Variants of a minibinder against a DUF4326 domain-containing protein

Our target is a DUF4326 domain-containing protein from Hyphomicrobiales: MTTPVRLQLSRRKGFDLRALSESINGREAMHVGRPGRWGNPFVVGKHGDASHCVDLYKALLAGLLRVGAGPDIEALGRTRRFVAENVHELRGKNLACWCRPGAPCHADVLLQVANRPLRDEVR

Our starting design is an 89-residue minibinder: NNGNGEGSPEEALRKAKKLMRQFLQAVEDLKRERLEYVIFAFQVKGRFKKIVIRAEEIDKAIEEMIRILLKYYGSQHEEALREIVREAQ

Predicted starting complex, target first:
Amino acid sequence: MTTPVRLQLSRRKGFDLRALSESINGREAMHVGRPGRWGNPFVVGKHGDASHCVDLYKALLAGLLRVGAGPDIEALGRTRRFVAENVHELRGKNLACWCRPGAPCHADVLLQVANRPLRDEVR
Amino acid sequence: NNGNGEGSPEEALRKAKKLMRQFLQAVEDLKRERLEYVIFAFQVKGRFKKIVIRAEEIDKAIEEMIRILLKYYGSQHEEALREIVREAQ
């Protein structure tokens, strides 16, 4: 039995995300790195180091972040809404981003949110 | 130099009160939803700030928020901010 995993994107000639994803566990792959709506809106250096930016992202998605008024802060609300409305599309898929293996990465947060075990539901 | 119009005491107080009320709404959310913590993120004079509000340390978080607002908007506003805190309780 396999579970969805994080994959590293590459700019090397010949890199094929679909082929990589198939070879690892037969699953479809989704690009969740920048640029795009799935990217982490917290920027390393601006909002902290990589680990801090992932922690902020986790809090944002878990509904534990509250924001004051402002254009950048409103964009965070739009990100939370986008993910809440669309994360079902990520369920069961490998998620690809640019981060090195083992580095803090928002894709790990998305893997957890998209694939939450159903045992917490009343059945 | 007072080049941006942001220097008036009245404008500084208005901005500080708005942020304090938004912060206190986050405290109320924490209590109502019975959360262990929330993070309040905001900008003050173009700088990104955050305060971790833990359910066991709400008073500490309130003091930290007041300290930040007084630092950036002026210490003369302390009583006005504390009045807002009292009204929220």

Let's look at the site. The binder's first strand pairs with a target strand, with I39 and A41 making backbone hydrogen bonds along target L64, R66 and G68. From the binder's first helix, D29 and E33 form salt bridges with R66. On its second strand, F48 rests against target H47 and L56. Every structure and binding outcome here comes from a prediction, and none from measurement.

We begin with A41D, which is predicted to disfavor binding. The aspartate keeps alanine's backbone bonds to target R66 and G68, adds a hydrogen bond to H52 and touches L56. Tucking a charge beside that leucine may cost more than the new bond repays.

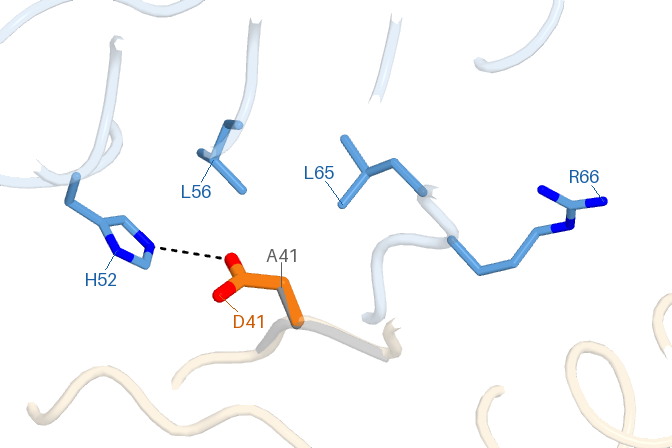
A41D near target H52, L56 and R66, with the old side chain gray, the new one orange and target residues blue. Only one of the repeated predictions is pictured each time, with dashes for its possible hydrogen bonds; the discussion ignores those that don't recur across predictions.

With F48R, the binder is expected to associate less readily than the starting design. Arginine still meets target H47, reaches G48 and hydrogen-bonds to the K46 backbone. It gives up L56, though, suggesting that the ring's hydrophobic contact is worth more.

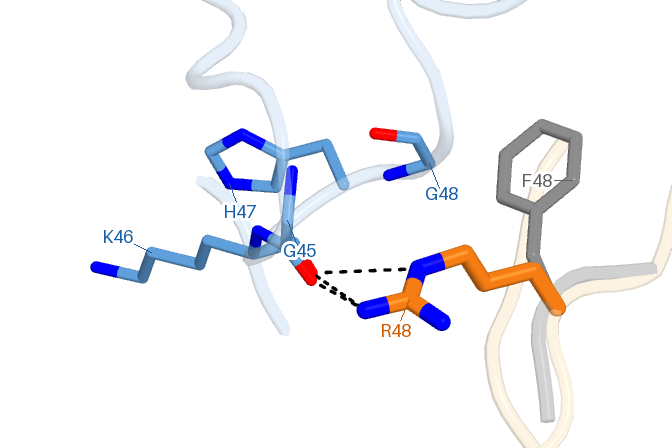
F48R beside target K46, H47 and G48.

V38W, on the first strand, is computed to be unfavorable. Valine touches target L64, whereas tryptophan lies against R66 instead. Perhaps the large ring cannot fit where valine sits.

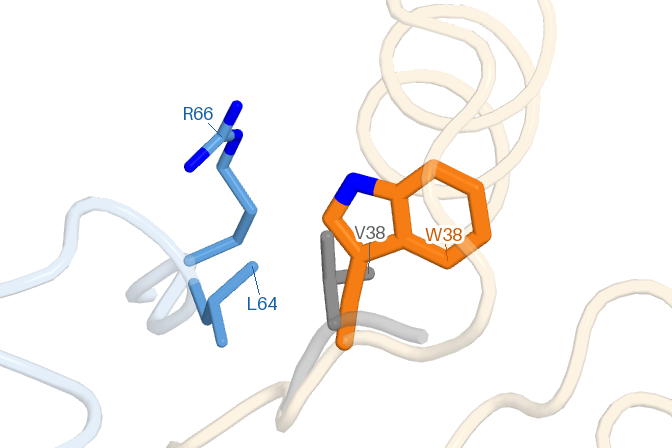
V38W with target L64 and R66.

Predicted binding by V38W+F40S trails the starting design by a wide margin. Originally, V38 touches target L64, and F40 lies along R66, V67 and G68. The mutant cannot be placed reliably, so its contacts are unknown. Since V38W alone does less harm, losing the F40 ring probably adds to the damage.

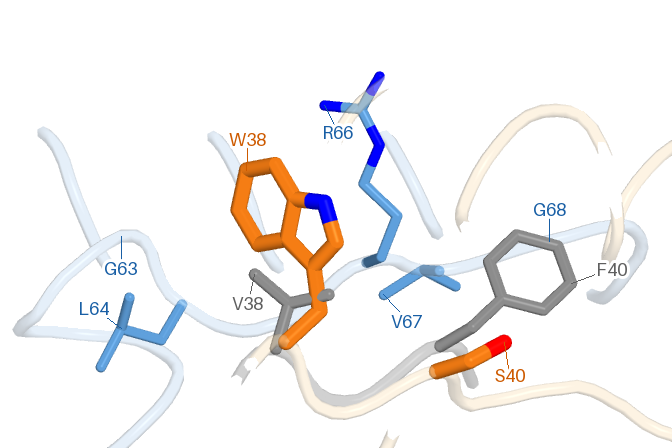
V38W+F40S with target L64, R66, V67 and G68.

The F48D mutant shows reduced binding in the prediction. Aspartate only grazes target K46, H47 and G48, and misses L56. Binder K50 gains contact with target H52, but that apparently cannot make up for the missing ring.

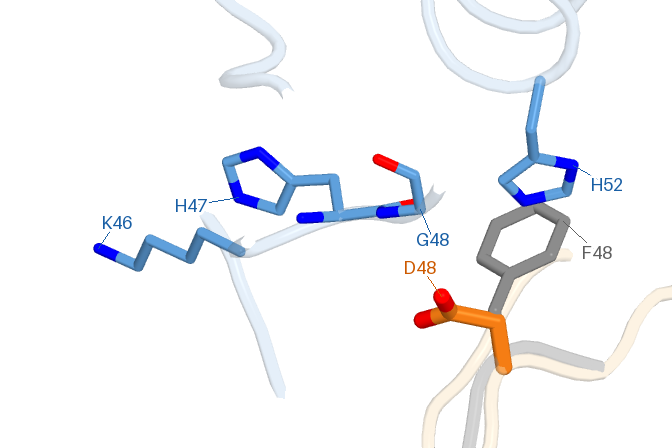
F48D near target K46, H47, G48 and H52.

F42Y, on the binder's first strand, has a neutral influence on predicted binding. Phenylalanine just brushes target G68 and I73, and tyrosine only G68, so little seems at stake, even though binder K50 again meets target H52. We keep the starting design.

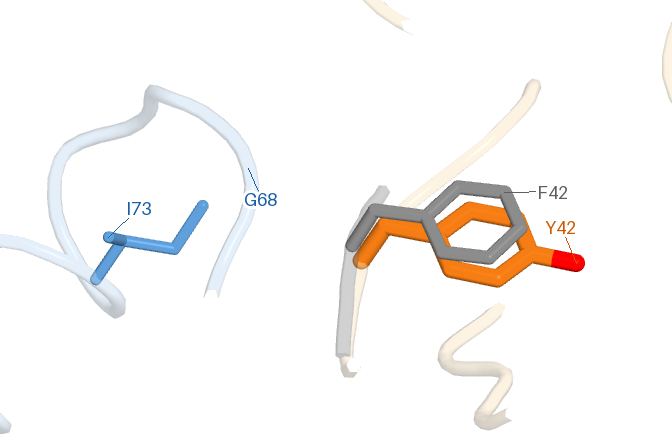
F42Y near target G68 and I73.

With V38L, the binder is expected to associate more readily than the starting design. Leucine keeps target L64 and also reaches R66, while binder K50 meets target H52. Spanning both strand neighbors, which tryptophan does not do, may explain the gain. This becomes the best design so far.

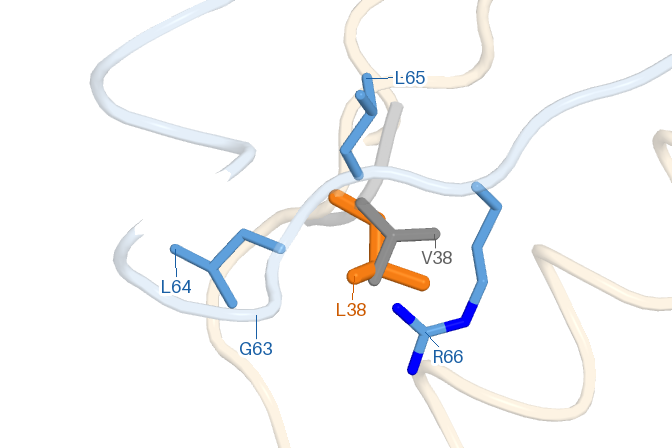
V38L alongside target L64, L65 and R66.

A26E+F48L is computed to be strongly unfavorable. On the binder's helix, E26 adds a salt bridge to alanine's contact with target R66, but D29 loses its own bridge. L48 keeps target H47 while losing L56 and P71, both of which F48 touches in the best design so far. Binder K50 also leaves target H52. Either swap could be responsible.

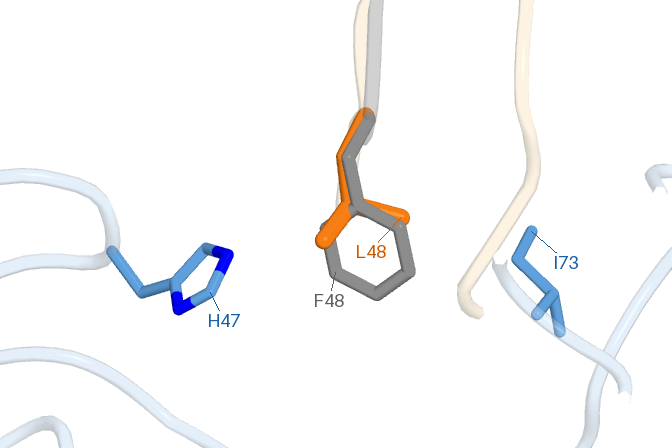
The F48L swap with target H47 and I73.

Predicted binding by the Q43E mutant surpasses that of the best design so far. This first-strand position keeps its backbone bond to target A69 and its contact with G70, and now meets P71 too. A closer fit to that loop may help, though no contact explains a role for the charge. We carry V38L+Q43E forward.

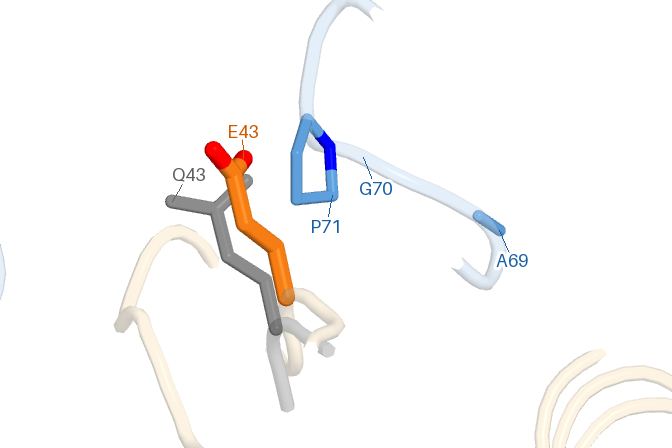
Q43E beside target A69, G70 and P71.

The Q22E+E43F mutant shows reduced binding in the model. On the helix, E22 touches target G68 and hydrogen-bonds to the A69 backbone, just as glutamine does. F43 keeps glutamate's contacts and adds target K46 and H47, but binder F48 loses P71 and K50 loses L56. The new ring may crowd its neighbors, although we cannot separate the swaps.

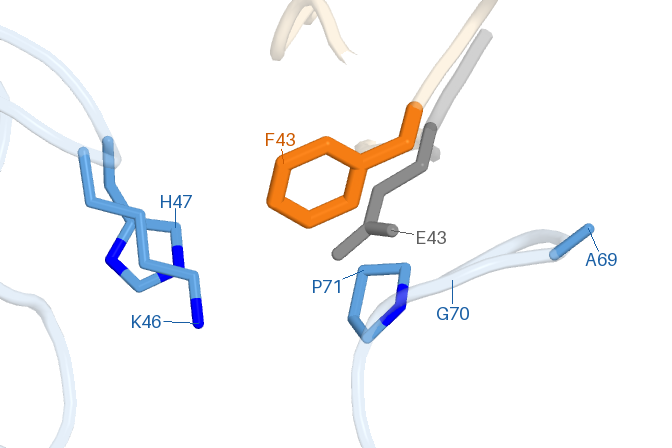
The E43F swap among target K46, H47, G70 and P71.

Y37P, on the first strand, is predicted to have a neutral influence. Proline retains little of tyrosine's contact with target L64, and binder E33 loses its salt bridge to R66. Both interactions appear dispensable here, but with nothing gained, Y37 stays.

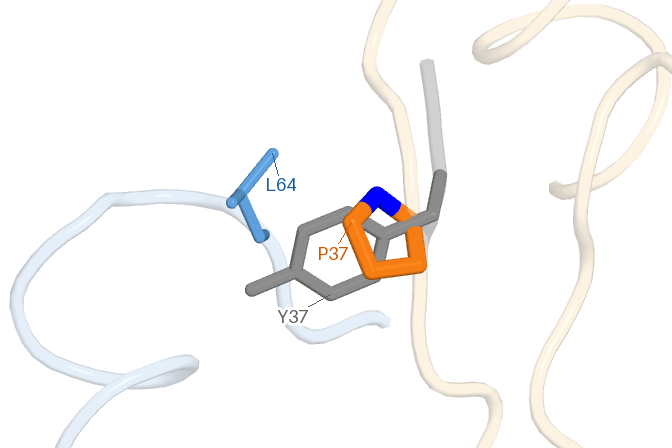
Y37P next to target L64.

With E43M, the binder is expected to associate far less readily than the best design so far. Methionine still touches target G70 and P71, but the backbone bond to A69 is gone. Nearby contacts shift too: binder K18 and Q22 settle against A69 in place of L19, while binder F42 loses G68 and F48 loses P71. I read this as a poorer seating of the target loop.

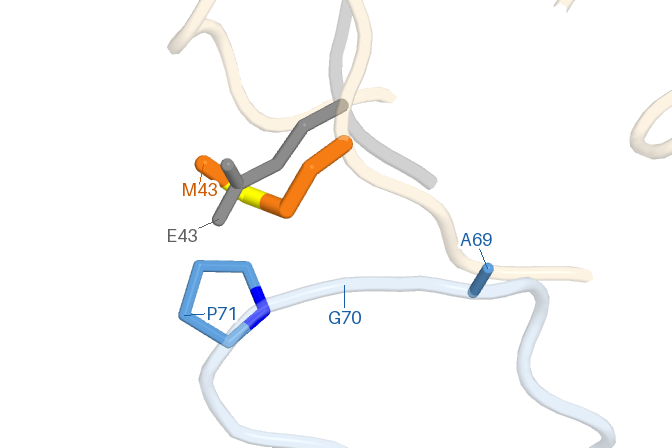
E43M beside target A69, G70 and P71.

D29S has essentially no computed effect. On the helix, a salt bridge to target R66 becomes a hydrogen bond, which may suffice while binder E33 still supplies a negative charge. We keep D29.

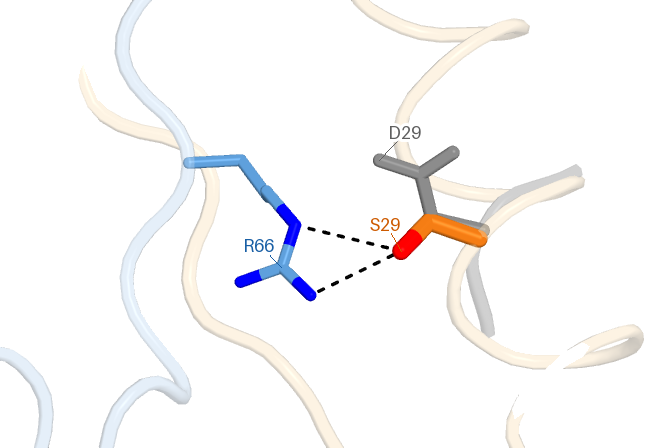
D29S with target R66.

Predicted binding by L38V+K50R surpasses that of the best design so far. Position 38 returns to valine, keeping target L64 and releasing R66. On the second strand, R50 retains lysine's contacts with target H52 and L56 and adds a hydrogen bond to H52. Binder D29 also settles against R66, and I39 against target D55. The new bond is a plausible contributor, but K50R is never tested alone. Both swaps go forward.

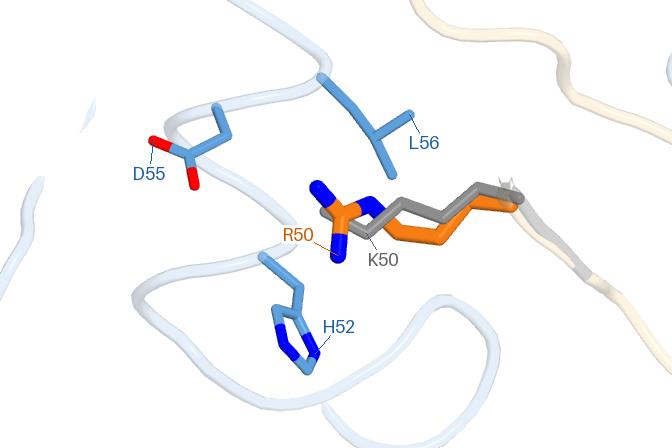
The K50R swap with target H52, D55 and L56.

The A26Q+F48M mutant shows sharply reduced binding in the prediction. Q26 touches target R66 as alanine does, but binder D29 loses its hold on that arginine, and V38 leaves target L64. M48 keeps target H47 and P71 while trading L56 for the target's F42. Crowding near R66, loss of the ring, or both could be to blame.

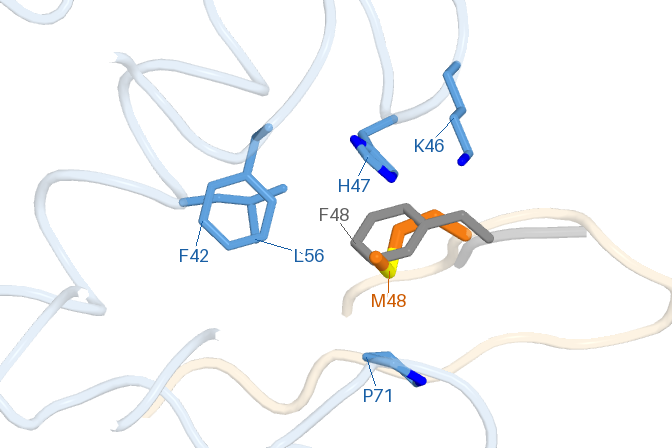
The F48M swap among target F42, H47, L56 and P71.

D29R+A41E is predicted to disfavor binding heavily. No reliable arrangement emerges, so we can only reason from the old contacts. D29R puts a positive charge where aspartate pairs with target R66, and A41E puts a long acidic side chain where the strands join. Either could disrupt the interface.

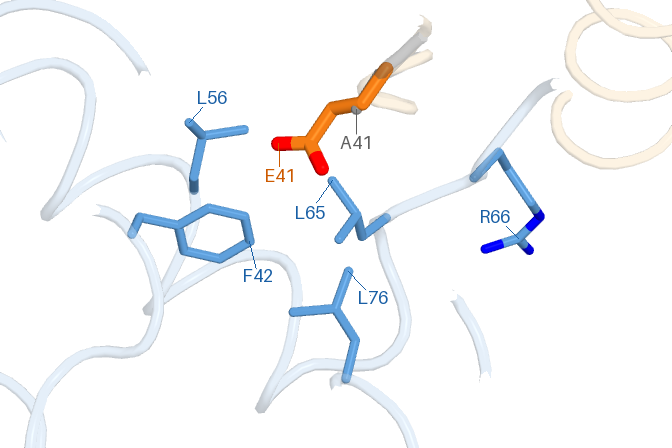
The A41E swap, laid onto the earlier design's pose, near target L56, L65 and R66.

With S8D, the binder is expected to associate about as readily as the best design so far. Neither residue at this loop position makes lasting contact with the target, which probably explains the result. S8 stays.

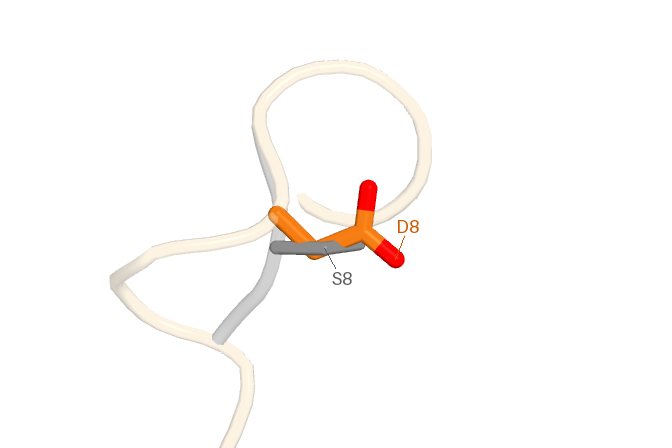
S8D, with no target residue close enough to be drawn.

E33D has essentially no computed effect. The shorter side chain on the helix scarcely reaches target R66, and the salt bridge is lost. Presumably binder D29 is partner enough for that arginine. We keep E33.

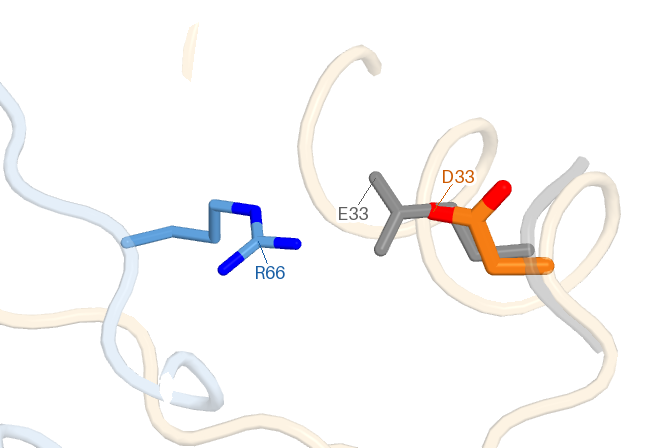
E33D near target R66.

The best design overall is therefore Q43E+K50R, with position 38 back at valine. It is predicted to bind far better than the start, and its interface is modelled with confidence.

Here is its sequence: NNGNGEGSPEEALRKAKKLMRQFLQAVEDLKRERLEYVIFAFEVKGRFKRIVIRAEEIDKAIEEMIRILLKYYGSQHEEALREIVREAQ

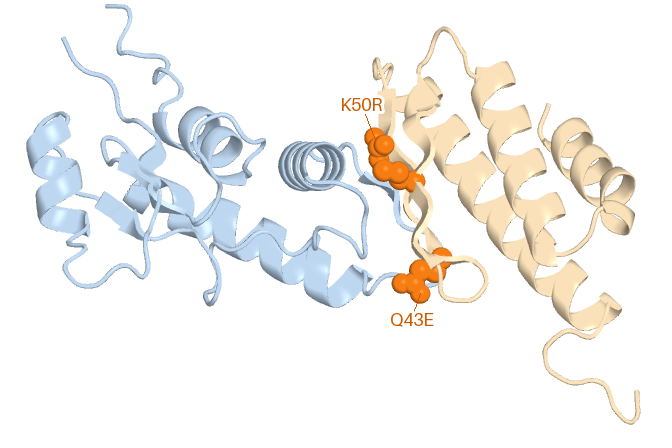
The whole final complex, with the target pale blue, the binder pale orange and the Q43E and K50R side chains as orange spheres.

So what does this target want? The predictions favor a paired strand, held by backbone bonds from binder I39, A41 and E43 to the target stretch from L64 to A69. Along it, they favor valine or leucine at 38, phenylalanine at 40, a small alanine at 41 and glutamate at 43. On the binder's second strand, they favor phenylalanine at 48, against target H47, L56 and P71, and the best design has arginine at 50, bonded to target H52. Target R66 has acidic partners at binder 29 and 33, though either salt bridge alone seems expendable. Binder positions 8, 37 and 42 tolerate the swaps we have seen.

The predictions argue against tryptophan at 38, especially with serine at 40, and against an acid at 41 or methionine at 43. Every mutant that replaces F48 also falls behind. Larger residues at 26, arginine at 29, glutamate at 22 and phenylalanine at 43 deserve caution, although we see them only in paired swaps.